Designing a minibinder for PhnH

The target is alpha-D-ribose 1-methylphosphonate 5-triphosphate synthase subunit PhnH.

Target sequence: MEASVLEGGFGDAPVEAARAFRAAMRVMARPGTIEALDAARPPAPVSVAAGTLLLTLCDHETGVYLAGAYDTAELREWLAFHTGAPVVAAGEAQFALGDWAALMPLSQYAVGSPEYPDRSATLIVEMERLEAKGTGLRGPGIRERAELSLPDADAMRANAAQFPLGVDFFLTCGDRVAALPRSTRLEDAPCT

Starting binder sequence: DEDEKEEKIRKYLRELKKAIKDLKKLLKKLKDEGDEVTLNLMKKFLDKFIKKLIRKFKKELKKR

Backbone model:
Amino acid sequence: MEASVLEGGFGDAPVEAARAFRAAMRVMARPGTIEALDAARPPAPVSVAAGTLLLTLCDHETGVYLAGAYDTAELREWLAFHTGAPVVAAGEAQFALGDWAALMPLSQYAVGSPEYPDRSATLIVEMERLEAKGTGLRGPGIRERAELSLPDADAMRANAAQFPLGVDFFLTCGDRVAALPRSTRLEDAPCT
Amino acid sequence: DEDEKEEKIRKYLRELKKAIKDLKKLLKKLKDEGDEVTLNLMKKFLDKFIKKLIRKFKKELKKR
Repeated sequence: MEASVLEGGFGDAPVEAARAFRAAMRVMARPGTIEALDAARPPAPVSVAAGTLLLTLCDHETGVYLAGAYDTAELREWLAFHTGAPVVAAGEAQFALGDWAALMPLSQYAVGSPEYPDRSATLIVEMERLEAKGTGLRGPGIRERAELSLPDADAMRANAAQFPLGVDFFLTCGDRVAALPRSTRLEDAPCT
Repeated sequence: DEDEKEEKIRKYLRELKKAIKDLKKLLKKLKDEGDEVTLNLMKKFLDKFIKKLIRKFKKELKKR
């Protein structure tokens, strides 16, 4: 029996995981860029990109918070089977998954400490639309200026204002992903 | 067969090498730009990824 017939067997699954990890790291390092993440087939309502992130970044030591409509028996079973990740309360989560409204308020998540600011939550925000247009971005990993469609620039700006504390974001839509780390400076928009 | 298995292993190693090479470049740029929080976050993601890889590799050795 060839490994290719048993998708997820030796060879194919490790290649997909390595490519997914590489893409996830690229978008985190280069805010405003959008990449494909299409390896996973998670249960509804989870996007292919968000499911791929969970498979790539989570294991049995990784607490995951499922917000609102994302807290389903199907997704809990899927996570347990593929990652072993426990579903936990928002304040204990290393990853939180949901749409923007369900994920609010940001104050419920771990933001790190002055000594260890990276001991914080990473939010996977499911989006209806994801484009390299909208809010202007500057800072590390950005050559001059980038743009990204953000669900709530004011809240994300407030998050960045607590630097070095805060949370970080992956933004997912279908099979596409972008990221917004807390270190990225968001330009003020004159009108939305 | 054994030839197919060996080719799949080589493909995996090439992809892993690419990932490590790209990540080193990204981490260096973040360090040079002083973004230590994002740098440390990415290192934590990398540590998790490596641990998962090691566990998967151990599982494959057991099947032999």

All structures and binding effects described here are inferred by computation, not observed in experiments.

1. Problem: The first mutant adds A19Q and M42G to the starting design, which is the current lead. Binder Ala19, in helix 1, touches target Arg22; binder Met42, in helix 2, rests on target Met25, Met28 and Ala29. What consequence do the substitutions have for binding? Solution: Predicted binding becomes weaker, so the lead stays. Gln19 meets target Ala18 and Arg19, while Gly42 only grazes target Phe21 and Met25. Glycine leaves a hydrophobic patch uncovered and tends to destabilize helices, a plausible cause, though neither substitution is tested alone.

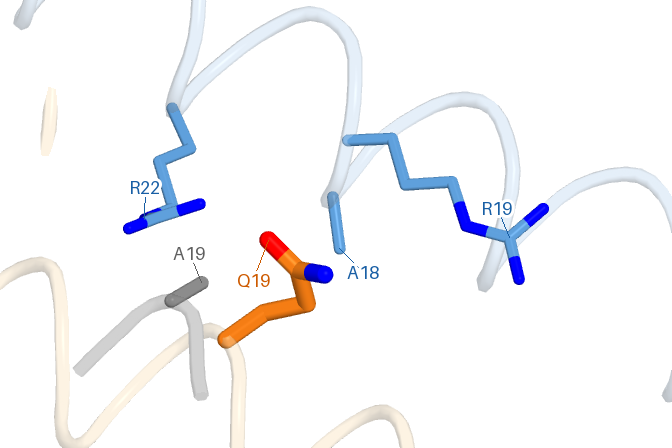
A19Q beside target Ala18, Arg19 and Arg22, with the old side chain gray, the new one orange and target residues blue. Dashes in these pictures mark polar contacts in a single prediction; a bond that most other predictions lack is treated as absent in the text.

2. Problem: Binder Asn40, early in helix 2, lies against target Asp118. Is N40Q a gain or a loss for predicted binding? Solution: Seemingly a wash, and it is not kept. The longer Gln40 retains that contact and reaches target Pro117, but a little extra contact with this loop apparently adds nothing of note.

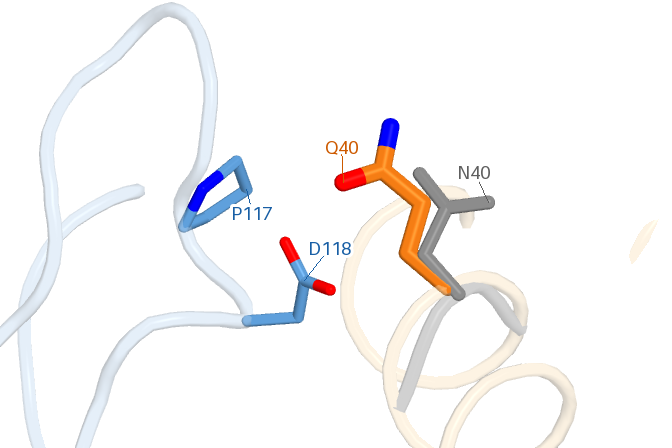
N40Q with target Pro117 and Asp118.

3. Problem: In helix 2, binder Arg55 forms a salt bridge with target Asp59, and binder Glu60 has no consistent partner on the target. Are R55K and E60V together likely to harm binding? Solution: No, the pair is predicted to be neutral, and the lead stands. Lys55 loses the bridge and only brushes target His60, while Val60 also finds no lasting contact. The bridge may be dispensable because binder Lys48 also pairs with target Asp59.

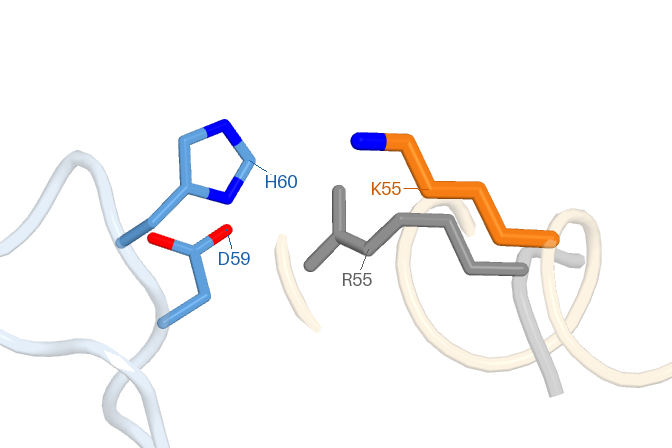
R55K with target Asp59 and His60.

4. Problem: This mutant combines K44S and F49D in helix 2. Binder Lys44 leans on target Asp118, and binder Phe49 covers target Ala17, Ala18 and Phe21. What happens to binding? Solution: It is predicted to weaken, so both are dropped. Ser44 loses steady contact, and Asp49 keeps only target Phe21. Placing a short, charged side chain on a nonpolar surface probably costs both packing and hydration, although K44S may share the blame.

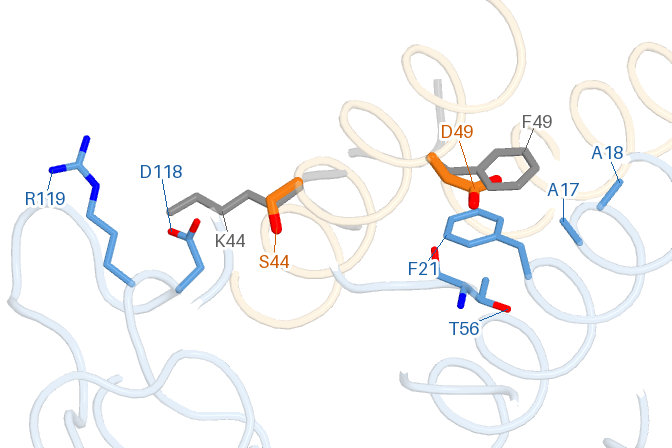
F49D and K44S with target Ala17, Ala18, Phe21, Thr56, Asp118 and Arg119.

5. Problem: Binder Leu23, in helix 1, sits against target Phe21 and Met25; binder Lys56, late in helix 2, skims target Ala13. Would you call L23M with K56W a gain or a loss? Solution: Seemingly a gain in predicted binding, and this mutant becomes the current lead. Met23 keeps the same partners, while Trp56 settles on target Pro14. An aromatic ring against proline is a favorable pairing and may explain the gain, but the two substitutions cannot be credited separately.

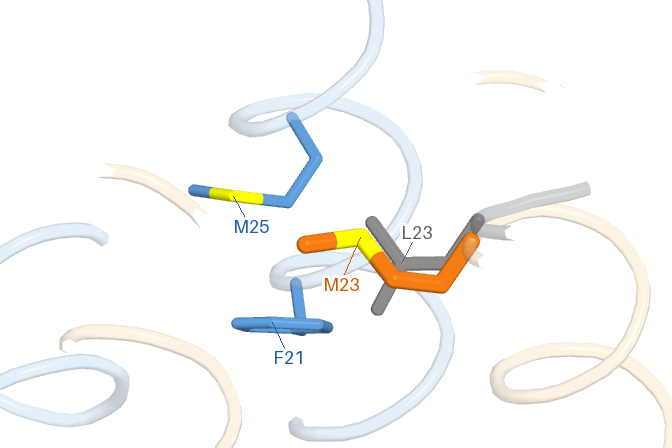
L23M with target Phe21 and Met25.

6. Problem: Binder Glu15, in helix 1, touches target Val15 and forms a salt bridge with target Arg19. Binder Phe49 covers target Ala17, Ala18 and Phe21. Is E15Q with F49Y likely to be harmful? Solution: No, the expected effect on binding is neutral, and neither is adopted. Gln15 keeps only target Val15, whereas Tyr49 preserves the ring's contacts. The aromatic packing seems to be conserved, and the lost bridge appears to matter little.

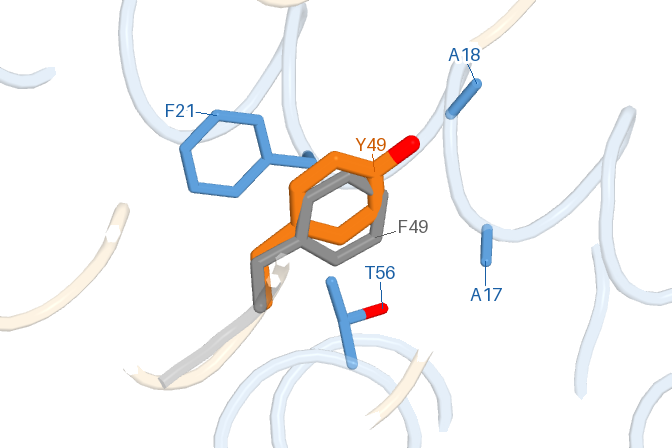
F49Y with target Ala17, Ala18, Phe21 and Thr56.

7. Problem: The small binder Ala19 touches only target Arg22. What consequence does A19V have for binding? Solution: Predicted binding becomes stronger, and the current lead now carries A19V, L23M and K56W. Val19 keeps target Arg22 and adds target Ala18 and Phe21. Its compact, nonpolar branches probably fill space that alanine leaves empty. The longer, polar glutamine of mutant 1 does not reach target Phe21.

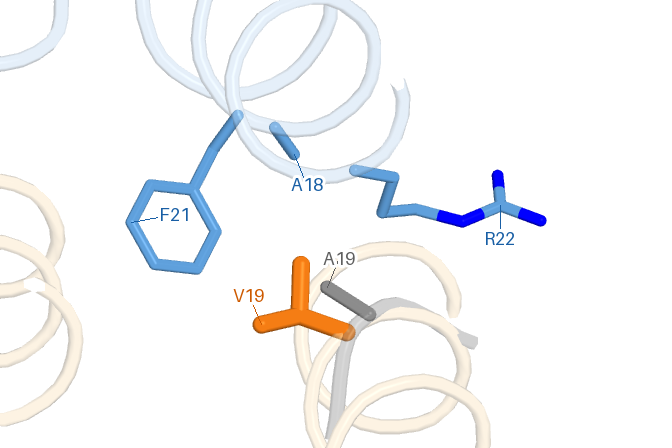
A19V with target Ala18, Phe21 and Arg22.

8. Problem: Binder Tyr12, in helix 1, lies across target Asp12, Pro14 and Val15 and hydrogen-bonds to that aspartate. Is Y12N a gain or a loss? Solution: Seemingly a loss for predicted binding, so tyrosine stays. Asn12 touches only target Val15, and binder Lys11 and Val19 also lose contacts. Asparagine is probably too short to replace either the ring's packing or the hydrogen bond.

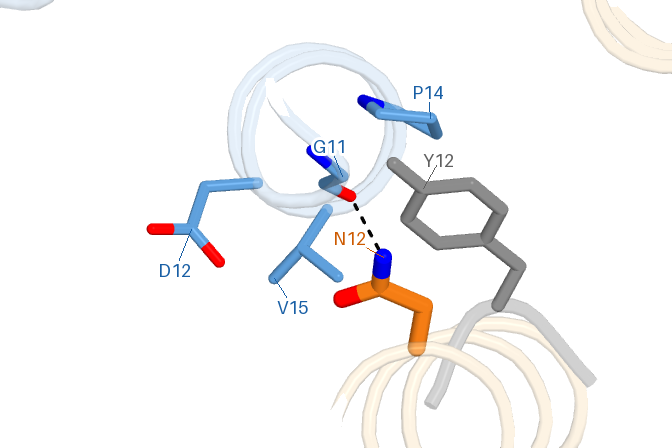
Y12N with target Gly11, Asp12, Pro14 and Val15.

9. Problem: Binder Lys29, in helix 1, has no persistent target contact, and binder Asn40 adjoins target Asp118. Is K29M with N40A likely to harm binding? Solution: No, the prediction is neutral, and the lead is retained. Met29 reaches target Ala29 and Gly141, and Ala40 still touches target Asp118. The added contacts may be too peripheral to matter.

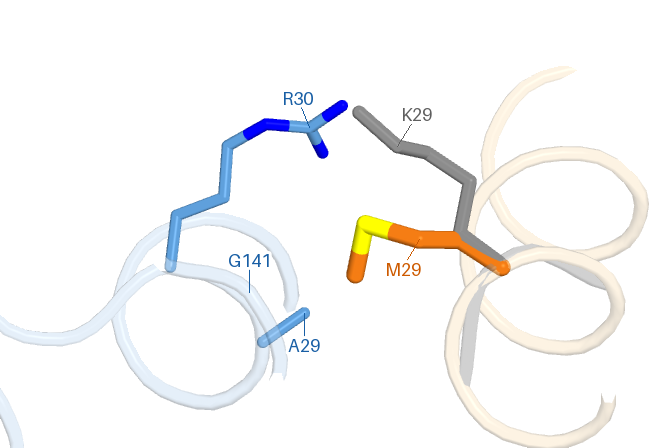
K29M with target Ala29, Arg30 and Gly141.

10. Problem: Binder Phe45, midway along helix 2, nestles among target Phe21, Met25, Phe95 and Thr122. How does F45W affect binding? Solution: Predicted binding is about unchanged, so Phe45 remains. Trp45 keeps those partners and adds target Met28 and Phe170. The pocket evidently has room for a larger ring, but filling it brings no clear reward.

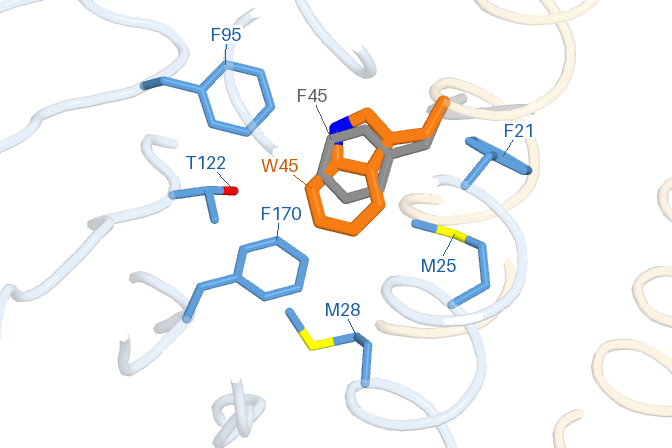
F45W with target Phe21, Met25, Met28, Phe95, Thr122 and Phe170.

11. Problem: This mutant carries only N40A, at the binder asparagine that touches target Asp118. Is it a gain or a loss? Solution: Seemingly neither for predicted binding, and it is set aside. Ala40 maintains the contact. With asparagine, glutamine and alanine all faring alike, the position appears to need no amide group.

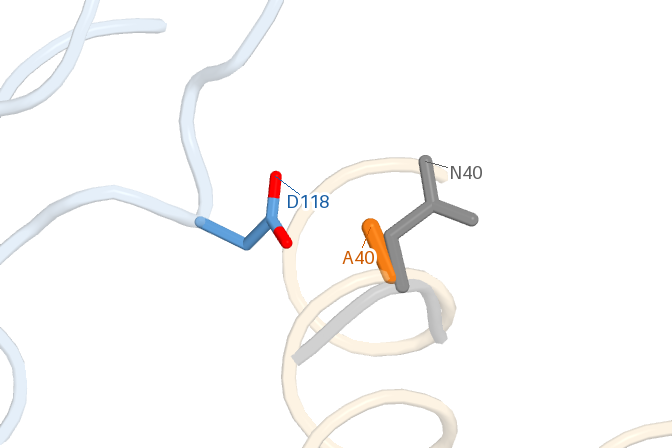
N40A with target Asp118.

12. Problem: Binder Lys18, in helix 1, presses on target Arg22, bringing positive charges close together. Binder Phe49 now covers target Ala17, Ala18, Phe21 and Thr56. Is K18L with F49M likely to be harmful? Solution: No, binding is expected to stay about level, and the lead holds. Leu18 touches target Arg22 without the repulsion, and Met49 keeps all its partners except target Ala18. Taken with the tyrosine and aspartate mutants, this suggests that position 49 needs hydrophobic bulk more than a particular ring.

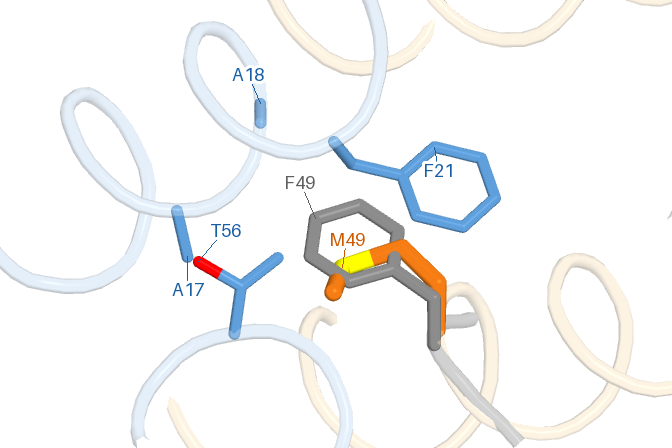
F49M with target Ala17, Ala18, Phe21 and Thr56.

13. Problem: Now K18L alone replaces the binder lysine next to target Arg22. What is the consequence for binding? Solution: Essentially none is predicted, and Lys18 stays. Leu18 again preserves the contact and removes the like-charge pairing. The repulsion may be mild to begin with, since flexible charged tips can turn toward water.

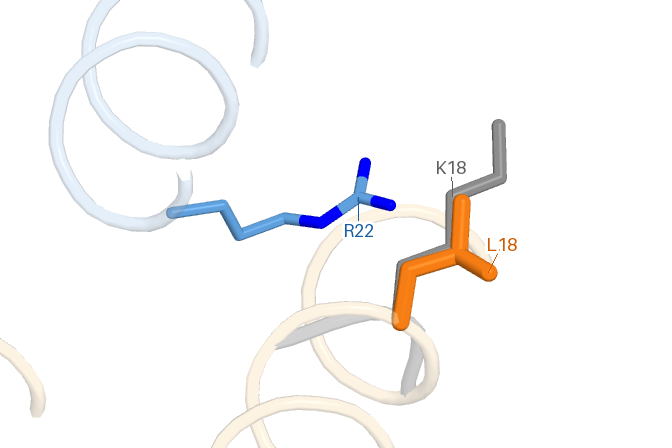
K18L with target Arg22.

14. Problem: In helix 1, binder Asp22 forms salt bridges with target Arg22 and Arg26, and binder Met23 rests on target Phe21 and Met25. Is D22P with M23I a gain or a loss? Solution: Seemingly a loss in predicted binding, and both are discarded. Pro22 touches target Arg22 but forms neither bridge; Ile23 keeps methionine's partners and adds target Arg22. Farther along the helix, binder Tyr12 loses its hydrogen bond to target Asp12. Proline plausibly removes useful charge and distorts the helix, though its effect is not isolated.

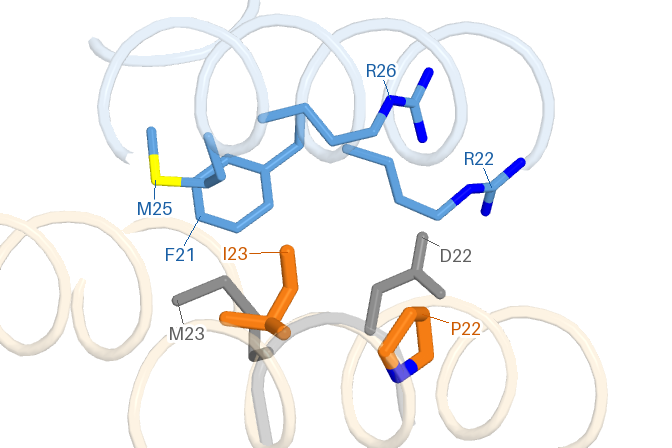
M23I and D22P with target Phe21, Arg22, Met25 and Arg26.

15. Problem: Binder Phe45 occupies the pocket formed by target Phe21, Met25, Phe95 and Thr122. Is F45E likely to harm binding? Solution: No, it is predicted to be neutral, and the lead is unchanged. Glu45 keeps only target Phe21 and Met25. Binder Lys44 gains a salt bridge with target Asp118, which might compensate, but the contacts do not really explain why a charge is tolerated here.

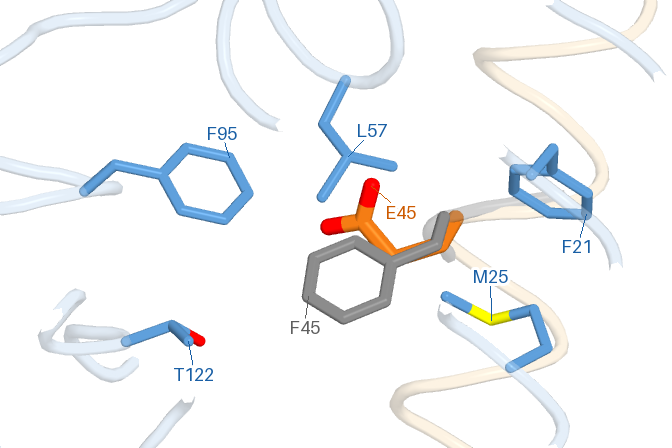
F45E with target Phe21, Met25, Leu57, Phe95 and Thr122.

16. Problem: This mutant joins K18L, where binder Lys18 meets target Arg22, with F45E, where binder Phe45 meets target Phe21, Met25, Phe95 and Thr122. What consequence does the pair have? Solution: Predicted binding is about the same, so neither is carried forward. Leu18 still touches target Arg22, Glu45 keeps target Phe21 and Met25, and binder Lys48 loses its bridge to target Asp59. No new Lys44 bridge appears this time, which casts doubt on it as the reason glutamate is tolerated.

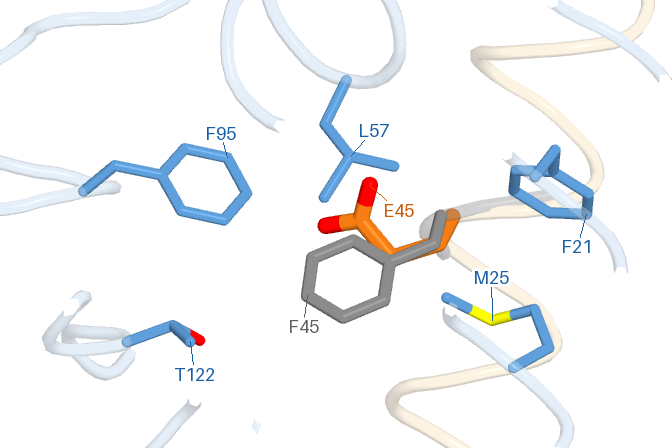
F45E in the double mutant, with target Phe21, Met25, Leu57, Phe95 and Thr122.

The best design overall is mutant 7, carrying A19V, L23M and K56W. It is predicted to bind far better than the starting design, and its interface is modelled with confidence.

Final binder sequence: DEDEKEEKIRKYLRELKKVIKDMKKLLKKLKDEGDEVTLNLMKKFLDKFIKKLIRWFKKELKKR

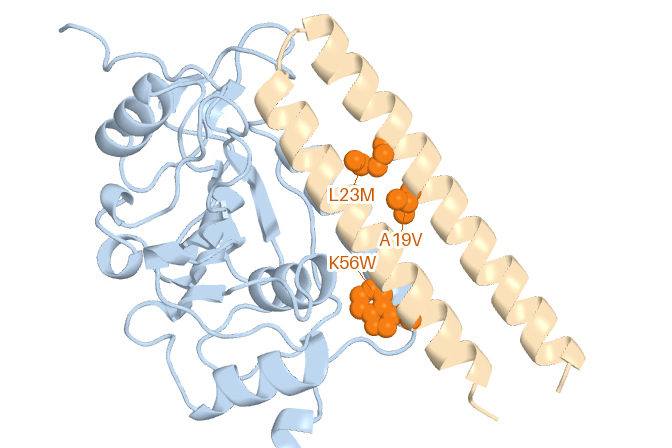
The final complex, with the target pale blue, the binder pale orange and the side chains that differ from the start as orange spheres.

The predictions favor a binder that covers the nonpolar face of the target helix running from Pro14 to Ala29. The clearest single-substitution evidence supports a compact hydrophobic valine at binder position 19, against target Ala18 and Phe21, and tyrosine at 12, over target Asp12, Pro14 and Val15. Methionine at 23 and tryptophan at 56 are favored as a pair, with Trp56 finally resting on target Phe10, Ala13, Pro14 and Ala17. Paired substitutions also suggest keeping hydrophobic bulk at binder positions 42 and 49, and an aspartate at 22 facing target Arg22 and Arg26.

The predictions are largely indifferent to the substitutions tried at binder positions 15, 18, 29, 40, 55 and 60, and even at the well-packed 45, so extra contacts alone do not promise a gain. They argue against shrinking Tyr12 and, less certainly because these come in pairs, against glycine at 42, aspartate at 49 and proline at 22.